The target is the urease accessory protein UreE from Ruminococcus.

Target sequence: MIAEKVIGNLAEITPSVELDTVKLDWFEAEKKRIRKTTTGGRDIGIAIDETLKDGDVIYLDDQLCVAVKLTSCPLLKIKVHTMQEMGRLCFEIGNRHLSLKISEDNVLIPHDAPTEKHLKNLGFSCESVIGRFDDFIVCKAHGHDHGHSHAHSHEHSHERS

Starting minibinder sequence: GLTPEDVDNMTEAQFREFRRQFFADKRAFRATSPVASRAYMARLIELLNAYTYDPDGLTPAQLAELKRMMRDFLAWRAANQ

Modelled complex:
């Protein structure tokens, strides 16, 4: 099967048909194209031009609903107390081209030992935690368009499934 | 195969096999089992899907209800093979 758009999220959709899941790591959730096997053993091609979130429904018909399940991963939680600290911290993380989730008093990033060491050397308070990494800012170079156009090659996938 | 006794300590692989068997046989289960009303089937599918998405998200009462319904299906399947 081929998934080409996010249909909705399990926070708002209660499927009345079989629910299957595709387990993704956070870095797989930001890929535009990936092939996976669902937990139910089904092959799925994912060609979606947006970062996938936990619970995103990517396939739905009268027999099957397929949703994304983000795996838990090691995260680094960095406490900040002032706007100046937040600005400095996000500059350091952005300079490393890392994805990050900004909250009012902390930043989450996927755990990375060299980055942890560097941030601790700069005096930041870092805590290792286990959790899902979603709803984050992706540090990528912008294309020339506004990102409104998703990959139209999803129609070609029919011939190979 | 899976038995009603397996439900209490079901592994991830056994749960995946349960889902495969249930969704393959649910029409026959609905048609022939006296417990499998329309409301019963809708509730079982809802609880199965909730557990599939997040096993830790069910209350103890919901999990107990799901396990009873899974045992009902497995007992029916054993009797109707």
């Amino acid at each position: 099967m081929i998934a080409e758009k996010v249909i909705g999220n399990l926070a708002e959709i209660t499927p009345s048909v079989e629910l299957d899941t595709v387990k993704l790591d956070w870095f797989e959730a930001e890929k535009k194209r990936i092939r996976k096997t669902t937990t139910g053993g089904r092959d799925i091609g994912i060609a979606i031009d947006e970062t996938l979130k936990d619970g995103d429904v990517i396939y739905l018909d009268d027999q099957l609903c397929v949703a994304v399940k983000l795996t838990s991963c090691p995260l680094l939680k960095i406490k900040v107390h002032t706007m100046q600290e937040m600005g400095r911290l996000c500059f350091e993380i952005g300079n490393r081209h890392l994805s990050l989730k900004i909250s009012e008093d902390n930043v989450l990033i996927p755990h990375d030992a060299p980055t942890e060491k560097h941030l601790k050397n700069l005096g930041f308070s870092c805590e290792s935690v286990i959790g899902r990494f979603d709803d984050f800012i992706v540090c990528k170079a912008h294309g020339h368009d506004h990102g409104h156009s998703h990959a139209h090659s999803h129609e070609h996938s029919h011939e190979r499934s | 195969g899976l038995t009603p006794e397996d439900v209490d300590n079901m592994t991830e692989a056994q749960f995946r096999e349960f889902r495969r068997q249930f969704f393959a046989d649910k029409r026959a289960f609905r048609a022939t089992s006296p417990v499998a009303s329309r409301a019963y089937m809708a509730r079982l599918i809802e609880l199965l899907n909730a557990y599939t998405y997040d096993p830790d998200g069910l209350t103890p009462a919901q999990l107990a209800e799901l396990k009873r319904m899974m045992r009902d299906f497995l007992a029916w399947r054993a009797a109707n093979q």

All structures and binding outcomes described here were predicted by a model, and none was measured in an experiment.

## Variant 1: F23K

Predicted affinity following F23K, in the binder's second helix, turned out lower. Phe23 had rested against target Glu18. The lysine formed a salt bridge with that glutamate but also came close to target Arg42, so repulsion or the loss of the ring may have outweighed the new pairing.

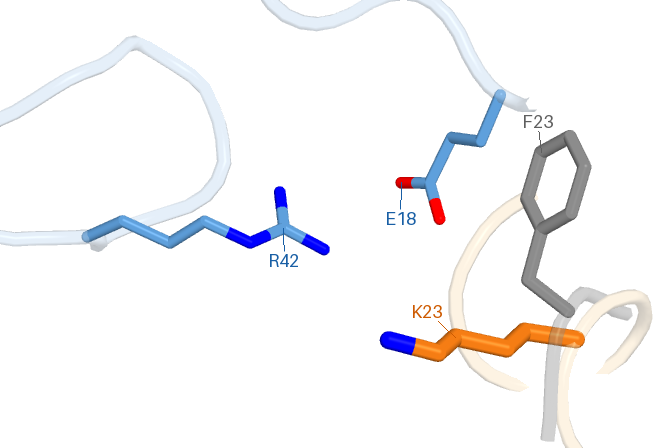
F23K beside target Glu18 and Arg42, with the old side chain in gray, the new one in orange and target residues in blue. Only one of the repeated predictions is pictured each time, with dashes for its possible hydrogen bonds; some don't hold up in repeat predictions, and the text doesn't count them.

## Variant 2: F23H

F23H left the modelled stability of the complex about unchanged. Histidine lay against target Glu18 as phenylalanine had, suggesting that another flat ring could serve, and binder Arg16 picked up contact with target Gly40. The baseline kept Phe23.

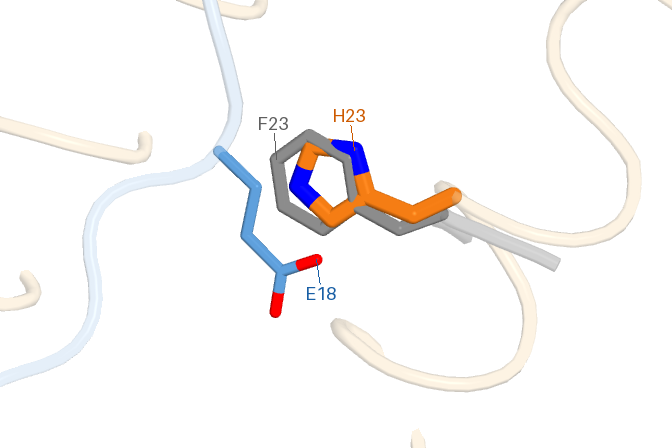
F23H beside target Glu18.

## Variant 3: F23N

Applied to the baseline, F23N was predicted to be roughly binding-neutral. Asparagine replaced the packing against target Glu18 with a hydrogen bond, apparently an even trade, and binder Arg16 again reached target Gly40. The mutation was not kept.

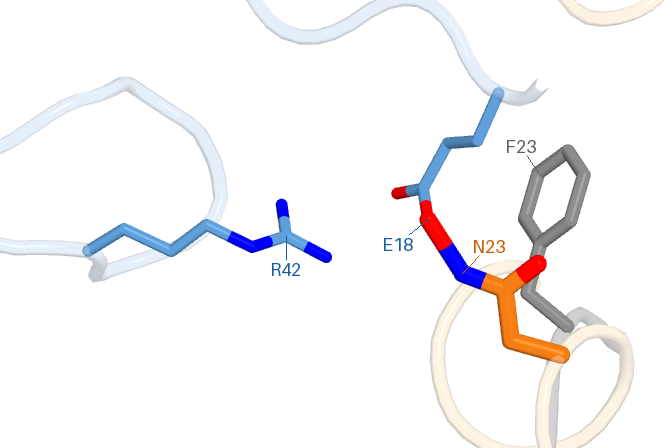
F23N with target Glu18 and Arg42.

## Variant 4: Y53R

When the binder took on Y53R in its third helix, predicted engagement was enhanced, and this became the baseline. Tyr53 had touched target Leu10, Asp54, Gly55 and Lys69, with a hydrogen bond to Asp54 and a backbone hydrogen bond to Lys69. Arginine kept only the Leu10 contact. Elsewhere, binder Arg16 met target Gly40, and binder Arg19 came near the like charge of target Arg42. These contacts do not readily explain the gain.

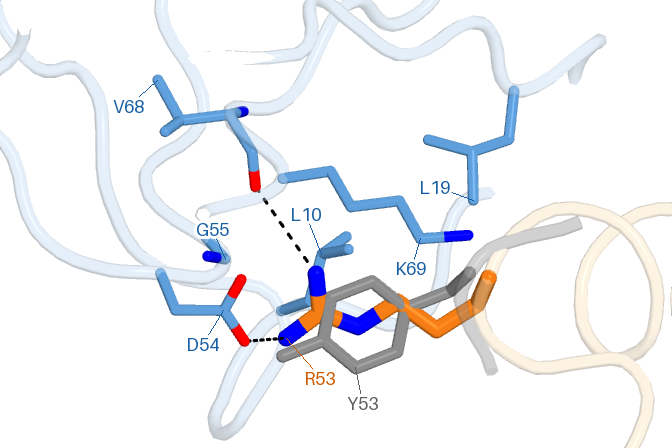
Y53R among target Leu10, Asp54, Gly55 and Lys69.

## Variant 5: N49W

Under the N49W variant, the predicted interaction was strongly disfavored. Asn49, in the third helix, had hydrogen-bonded to the backbone of target Pro15, Val17 and Leu19, where a loop runs into a strand, and had also packed against Leu19. The tryptophan variant could not be placed reliably on the target. Its bulky ring probably could not reproduce the small amide's bonds.

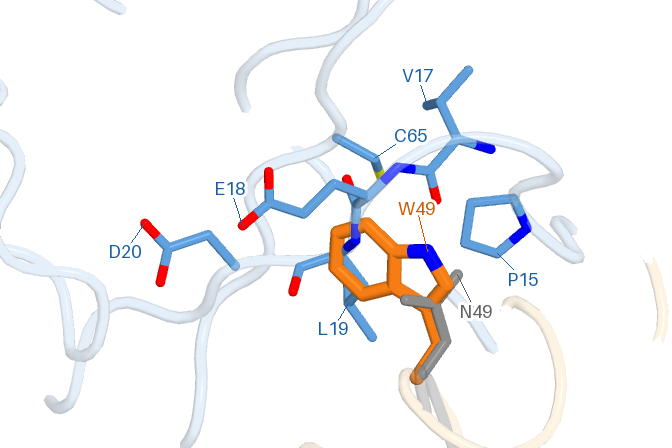
N49W laid onto the baseline pose, with target Pro15, Val17, Glu18 and Leu19.

## Variant 6: N49E

Computed affinity after N49E was far lower, again with no dependable binding arrangement. Glutamate is much nearer asparagine in size, but its carboxylate cannot donate hydrogen bonds to backbone carbonyls. This suggested that the site needed the amide's chemistry as well as its fit, and Asn49 stayed.

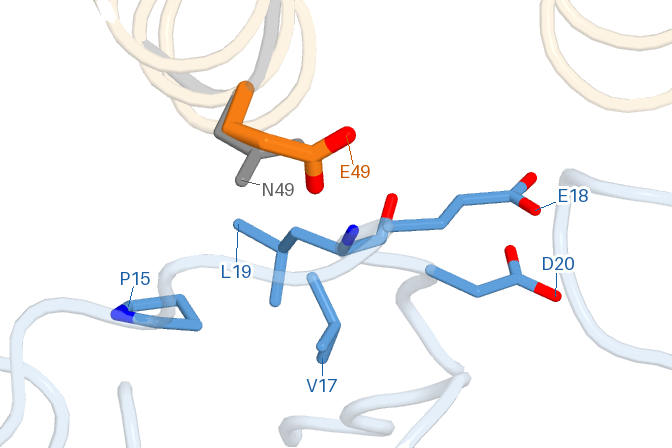
N49E laid onto the baseline pose, with target Pro15, Val17, Leu19 and Asp20.

## Variant 7: R16H and F23K

Together, R16H and F23K in the second helix greatly destabilized the modelled complex. His16 lay against target Thr39, whereas arginine had touched Gly40. Binder Lys23 gave up the ring's contact with target Glu18 and sat near target Arg42, this time without a compensating salt bridge. Binder Arg19 lost both a salt bridge to Glu18 and its proximity to Arg42, while binder Thr52 gained contact with target Leu19. The loss could not be assigned to either mutation alone, and neither was kept.

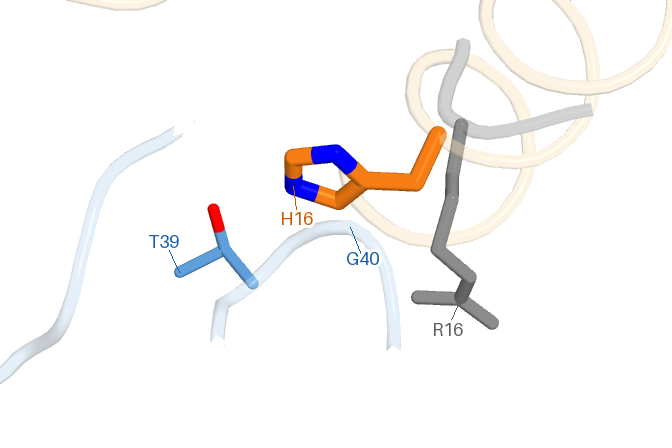
R16H beside target Thr39 and Gly40.

## Variant 8: I45T and R53F

Applied together, I45T and R53F in the third helix were about neutral for predicted binding. Ile45 had only grazed target Ser16 and Val17, and threonine settled against Ser16. Phe53 kept the contact with target Leu10 and added Gly55 and Lys69. Binder Arg16 left target Gly40, and binder Arg19 was no longer near target Arg42. With no net benefit, the baseline stood.

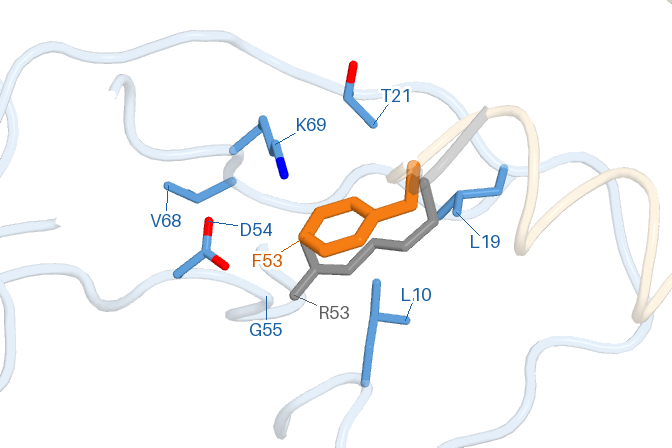
R53F among target Leu10, Gly55 and Lys69.

## Variant 9: T52S

With T52S in the third helix, the binder's expected engagement was impaired. Threonine and serine both made only glancing contact with target Leu19, Thr21 and Lys69, so the contacts leave the result unexplained. Threonine's extra methyl group may have helped the local fit, and Thr52 was retained.

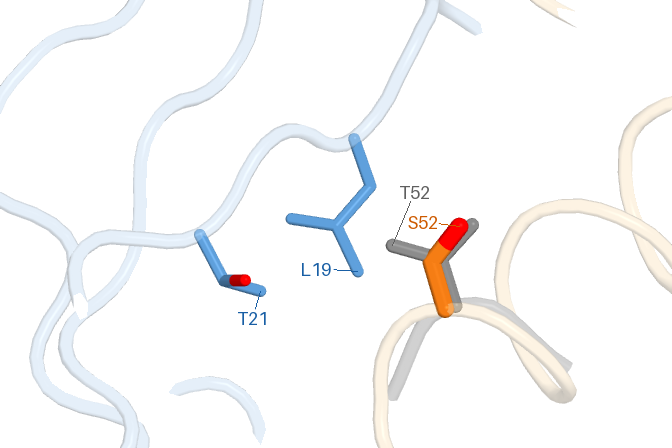
T52S beside target Leu19 and Thr21.

## Variant 10: R19Q

Under R19Q, in the second helix, the modelled interaction was favored, and the mutation joined Y53R in the baseline. Arg19 had formed a salt bridge with target Glu18 and a hydrogen bond to the backbone of target Leu19, but lay close to target Arg42. Glutamine merely brushed Glu18 and Leu19. Binder Thr52 gained packing against Leu19, while binder Arg16 lost target Gly40. Relief of charge repulsion, perhaps aided by the Thr52 contact, may have outweighed the lost bonds.

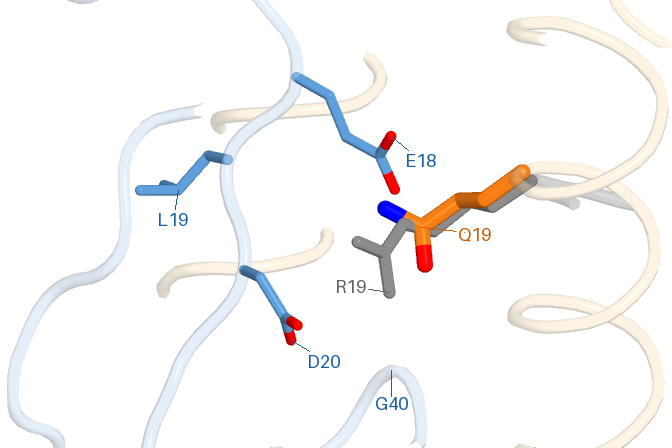
R19Q with target Glu18, Leu19, Asp20 and Gly40.

## Variant 11: F23R

Predicted affinity following F23R came out lower, so Phe23 stayed. Like lysine in the first variant, arginine exchanged packing against target Glu18 for a salt bridge and approached target Arg42. The repetition strengthened the inference that this neighboring arginine makes a positive charge costly here.

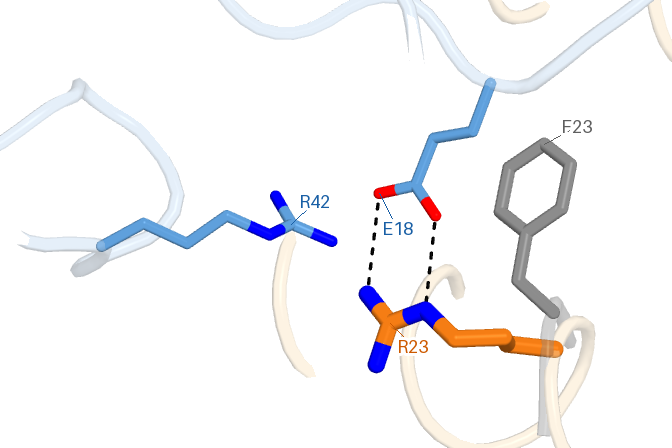
F23R beside target Glu18 and Arg42.

## Variant 12: E12L

E12L, in the second helix, destabilized the predicted complex and was set aside. Binder Glu12 had formed a salt bridge with target Lys23, whereas leucine found no lasting partner on the target. The charge pair therefore seemed to contribute to the interface.

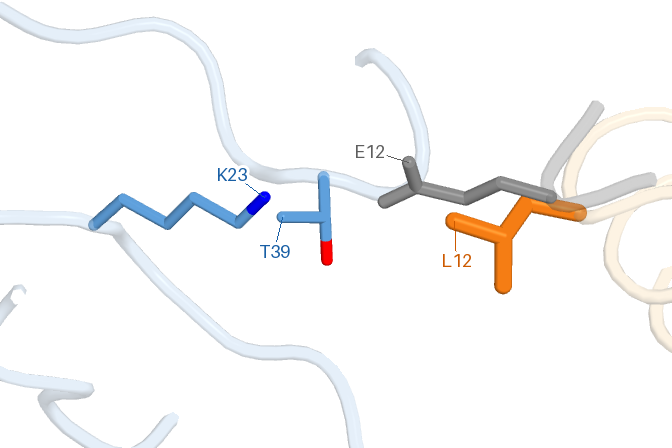
E12L with target Lys23 and Thr39.

## Variant 13: R16N and Q19K

Applied to the baseline, R16N and Q19K favored binding in the prediction, and both were carried forward. In that baseline, Arg16 had lain against target Thr39 and hydrogen-bonded to its backbone, while the shorter asparagine scarcely reached it. Lys19 restored the hydrogen bond to the backbone of target Leu19 that glutamine lacked. Regaining this bond without Arg19's close approach to target Arg42 was a plausible benefit, but neither mutation was tried alone.

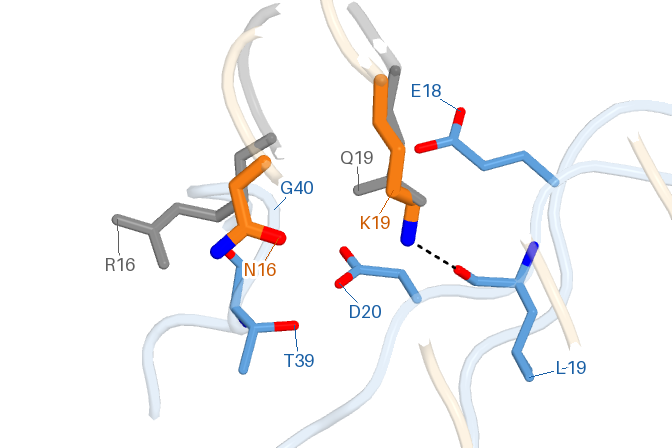
Q19K and R16N with target Glu18, Leu19, Thr39 and Gly40.

## Variant 14: F23M

When the binder took on F23M, its computed engagement was impaired. Methionine lay against target Glu18 just as phenylalanine had, so the contacts offer no clear cause. A flexible chain may have fitted less well than a rigid ring, and Phe23 remained.

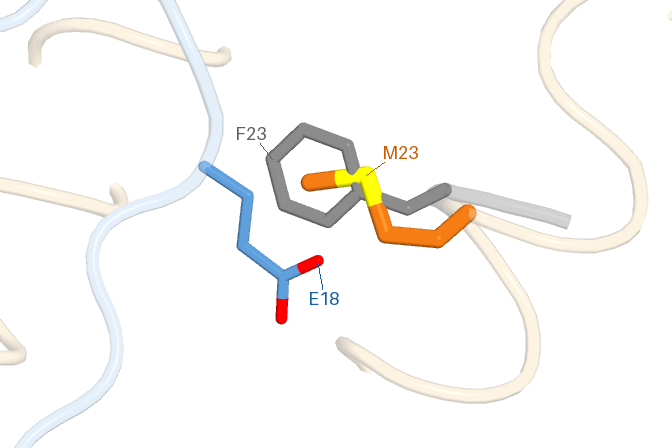
F23M beside target Glu18.

## Variant 15: N16H

Under the N16H variant, the predicted interaction was essentially unaffected. Histidine made fuller contact with target Thr39 than asparagine had, and binder Lys19 gained packing against target Glu18, but the baseline kept Asn16. This tolerance hinted that His16 was not the main problem in variant 7, although the surrounding sequence differed.

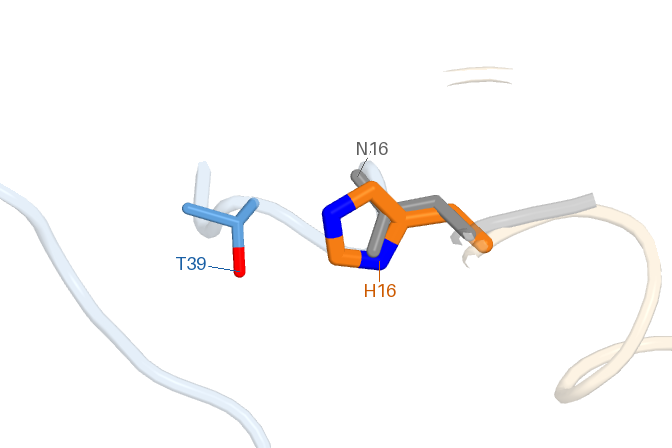
N16H beside target Thr39.

## Variant 16: R53F

R53F alone left the modelled complex about as stable as before and was not adopted. Arg53 had rested against target Leu10 and hydrogen-bonded to its backbone. Phenylalanine lost that bond but touched target Leu10, Gly55 and Lys69, with a backbone hydrogen bond to Lys69. The two arrangements appeared to be of similar value.

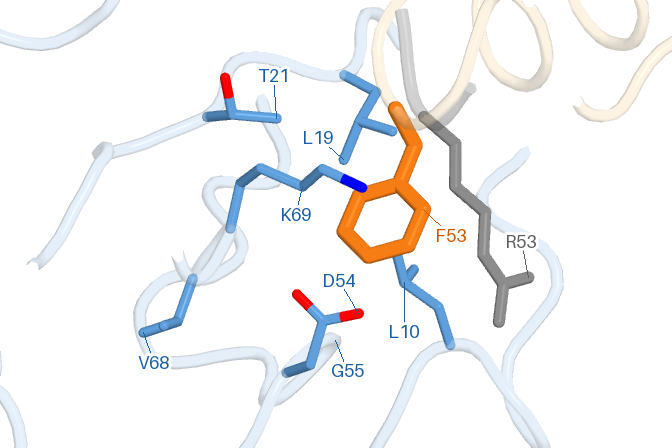
R53F with target Leu10, Gly55 and Lys69.

## Variant 17: N49F

N49F greatly destabilized the predicted complex and was rejected. Phenylalanine packed against target Pro15 and Leu19, and binder Phe23 gained contact with target Val17, but the hydrogen bonds from position 49 to the target backbone were gone. Nonpolar contact apparently could not replace them.

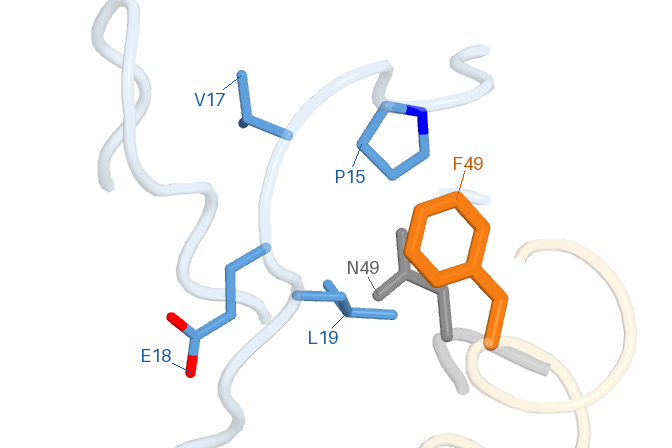
N49F among target Pro15, Val17, Glu18 and Leu19.

## The final design

The best design was variant 13, which differed from the start by R16N, R19K and Y53R. Its predicted binding was far better than that of the starting design, and its interface was modelled with confidence.

Final sequence: GLTPEDVDNMTEAQFNEFKRQFFADKRAFRATSPVASRAYMARLIELLNAYTRDPDGLTPAQLAELKRMMRDFLAWRAANQ

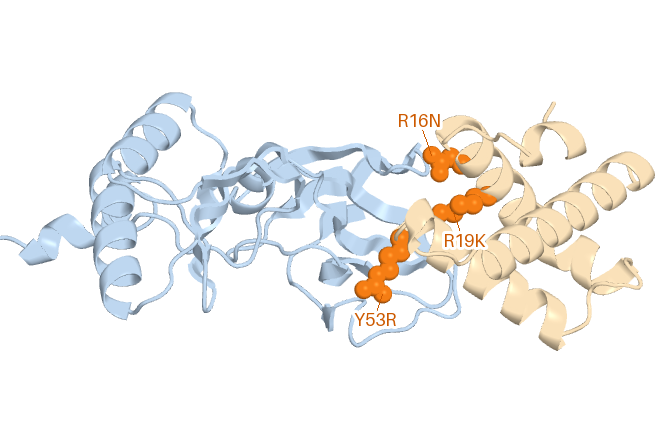
The whole final complex, with the target in pale blue, the binder in pale orange and the side chains changed by R16N, R19K and Y53R as orange spheres.

## What the target wants from a binder

Above all, the predictions favored asparagine at binder position 49, bonded to the backbone of target Pro15, Val17 and Leu19. Aromatic and acidic replacements there all brought large losses. They also favored binder Glu12 opposite target Lys23, and threonine over serine at binder position 52, which in the final design packed against target Leu19 and made a backbone hydrogen bond to target Lys69.

Near target Glu18 and Arg42, the predictions favored careful placement of charge. Binder position 23 did best with phenylalanine, histidine or asparagine. Methionine fared worse, as did lysine and arginine even when they paired with Glu18. At binder position 19, glutamine was preferred to arginine, and lysine bonded to the backbone of target Leu19 did better still in combination with binder Asn16.

Other binder positions allowed more choice. Position 16 accepted asparagine or histidine beside target Thr39. At position 53, against target Leu10, the predictions favored arginine over tyrosine, with phenylalanine about equal to arginine.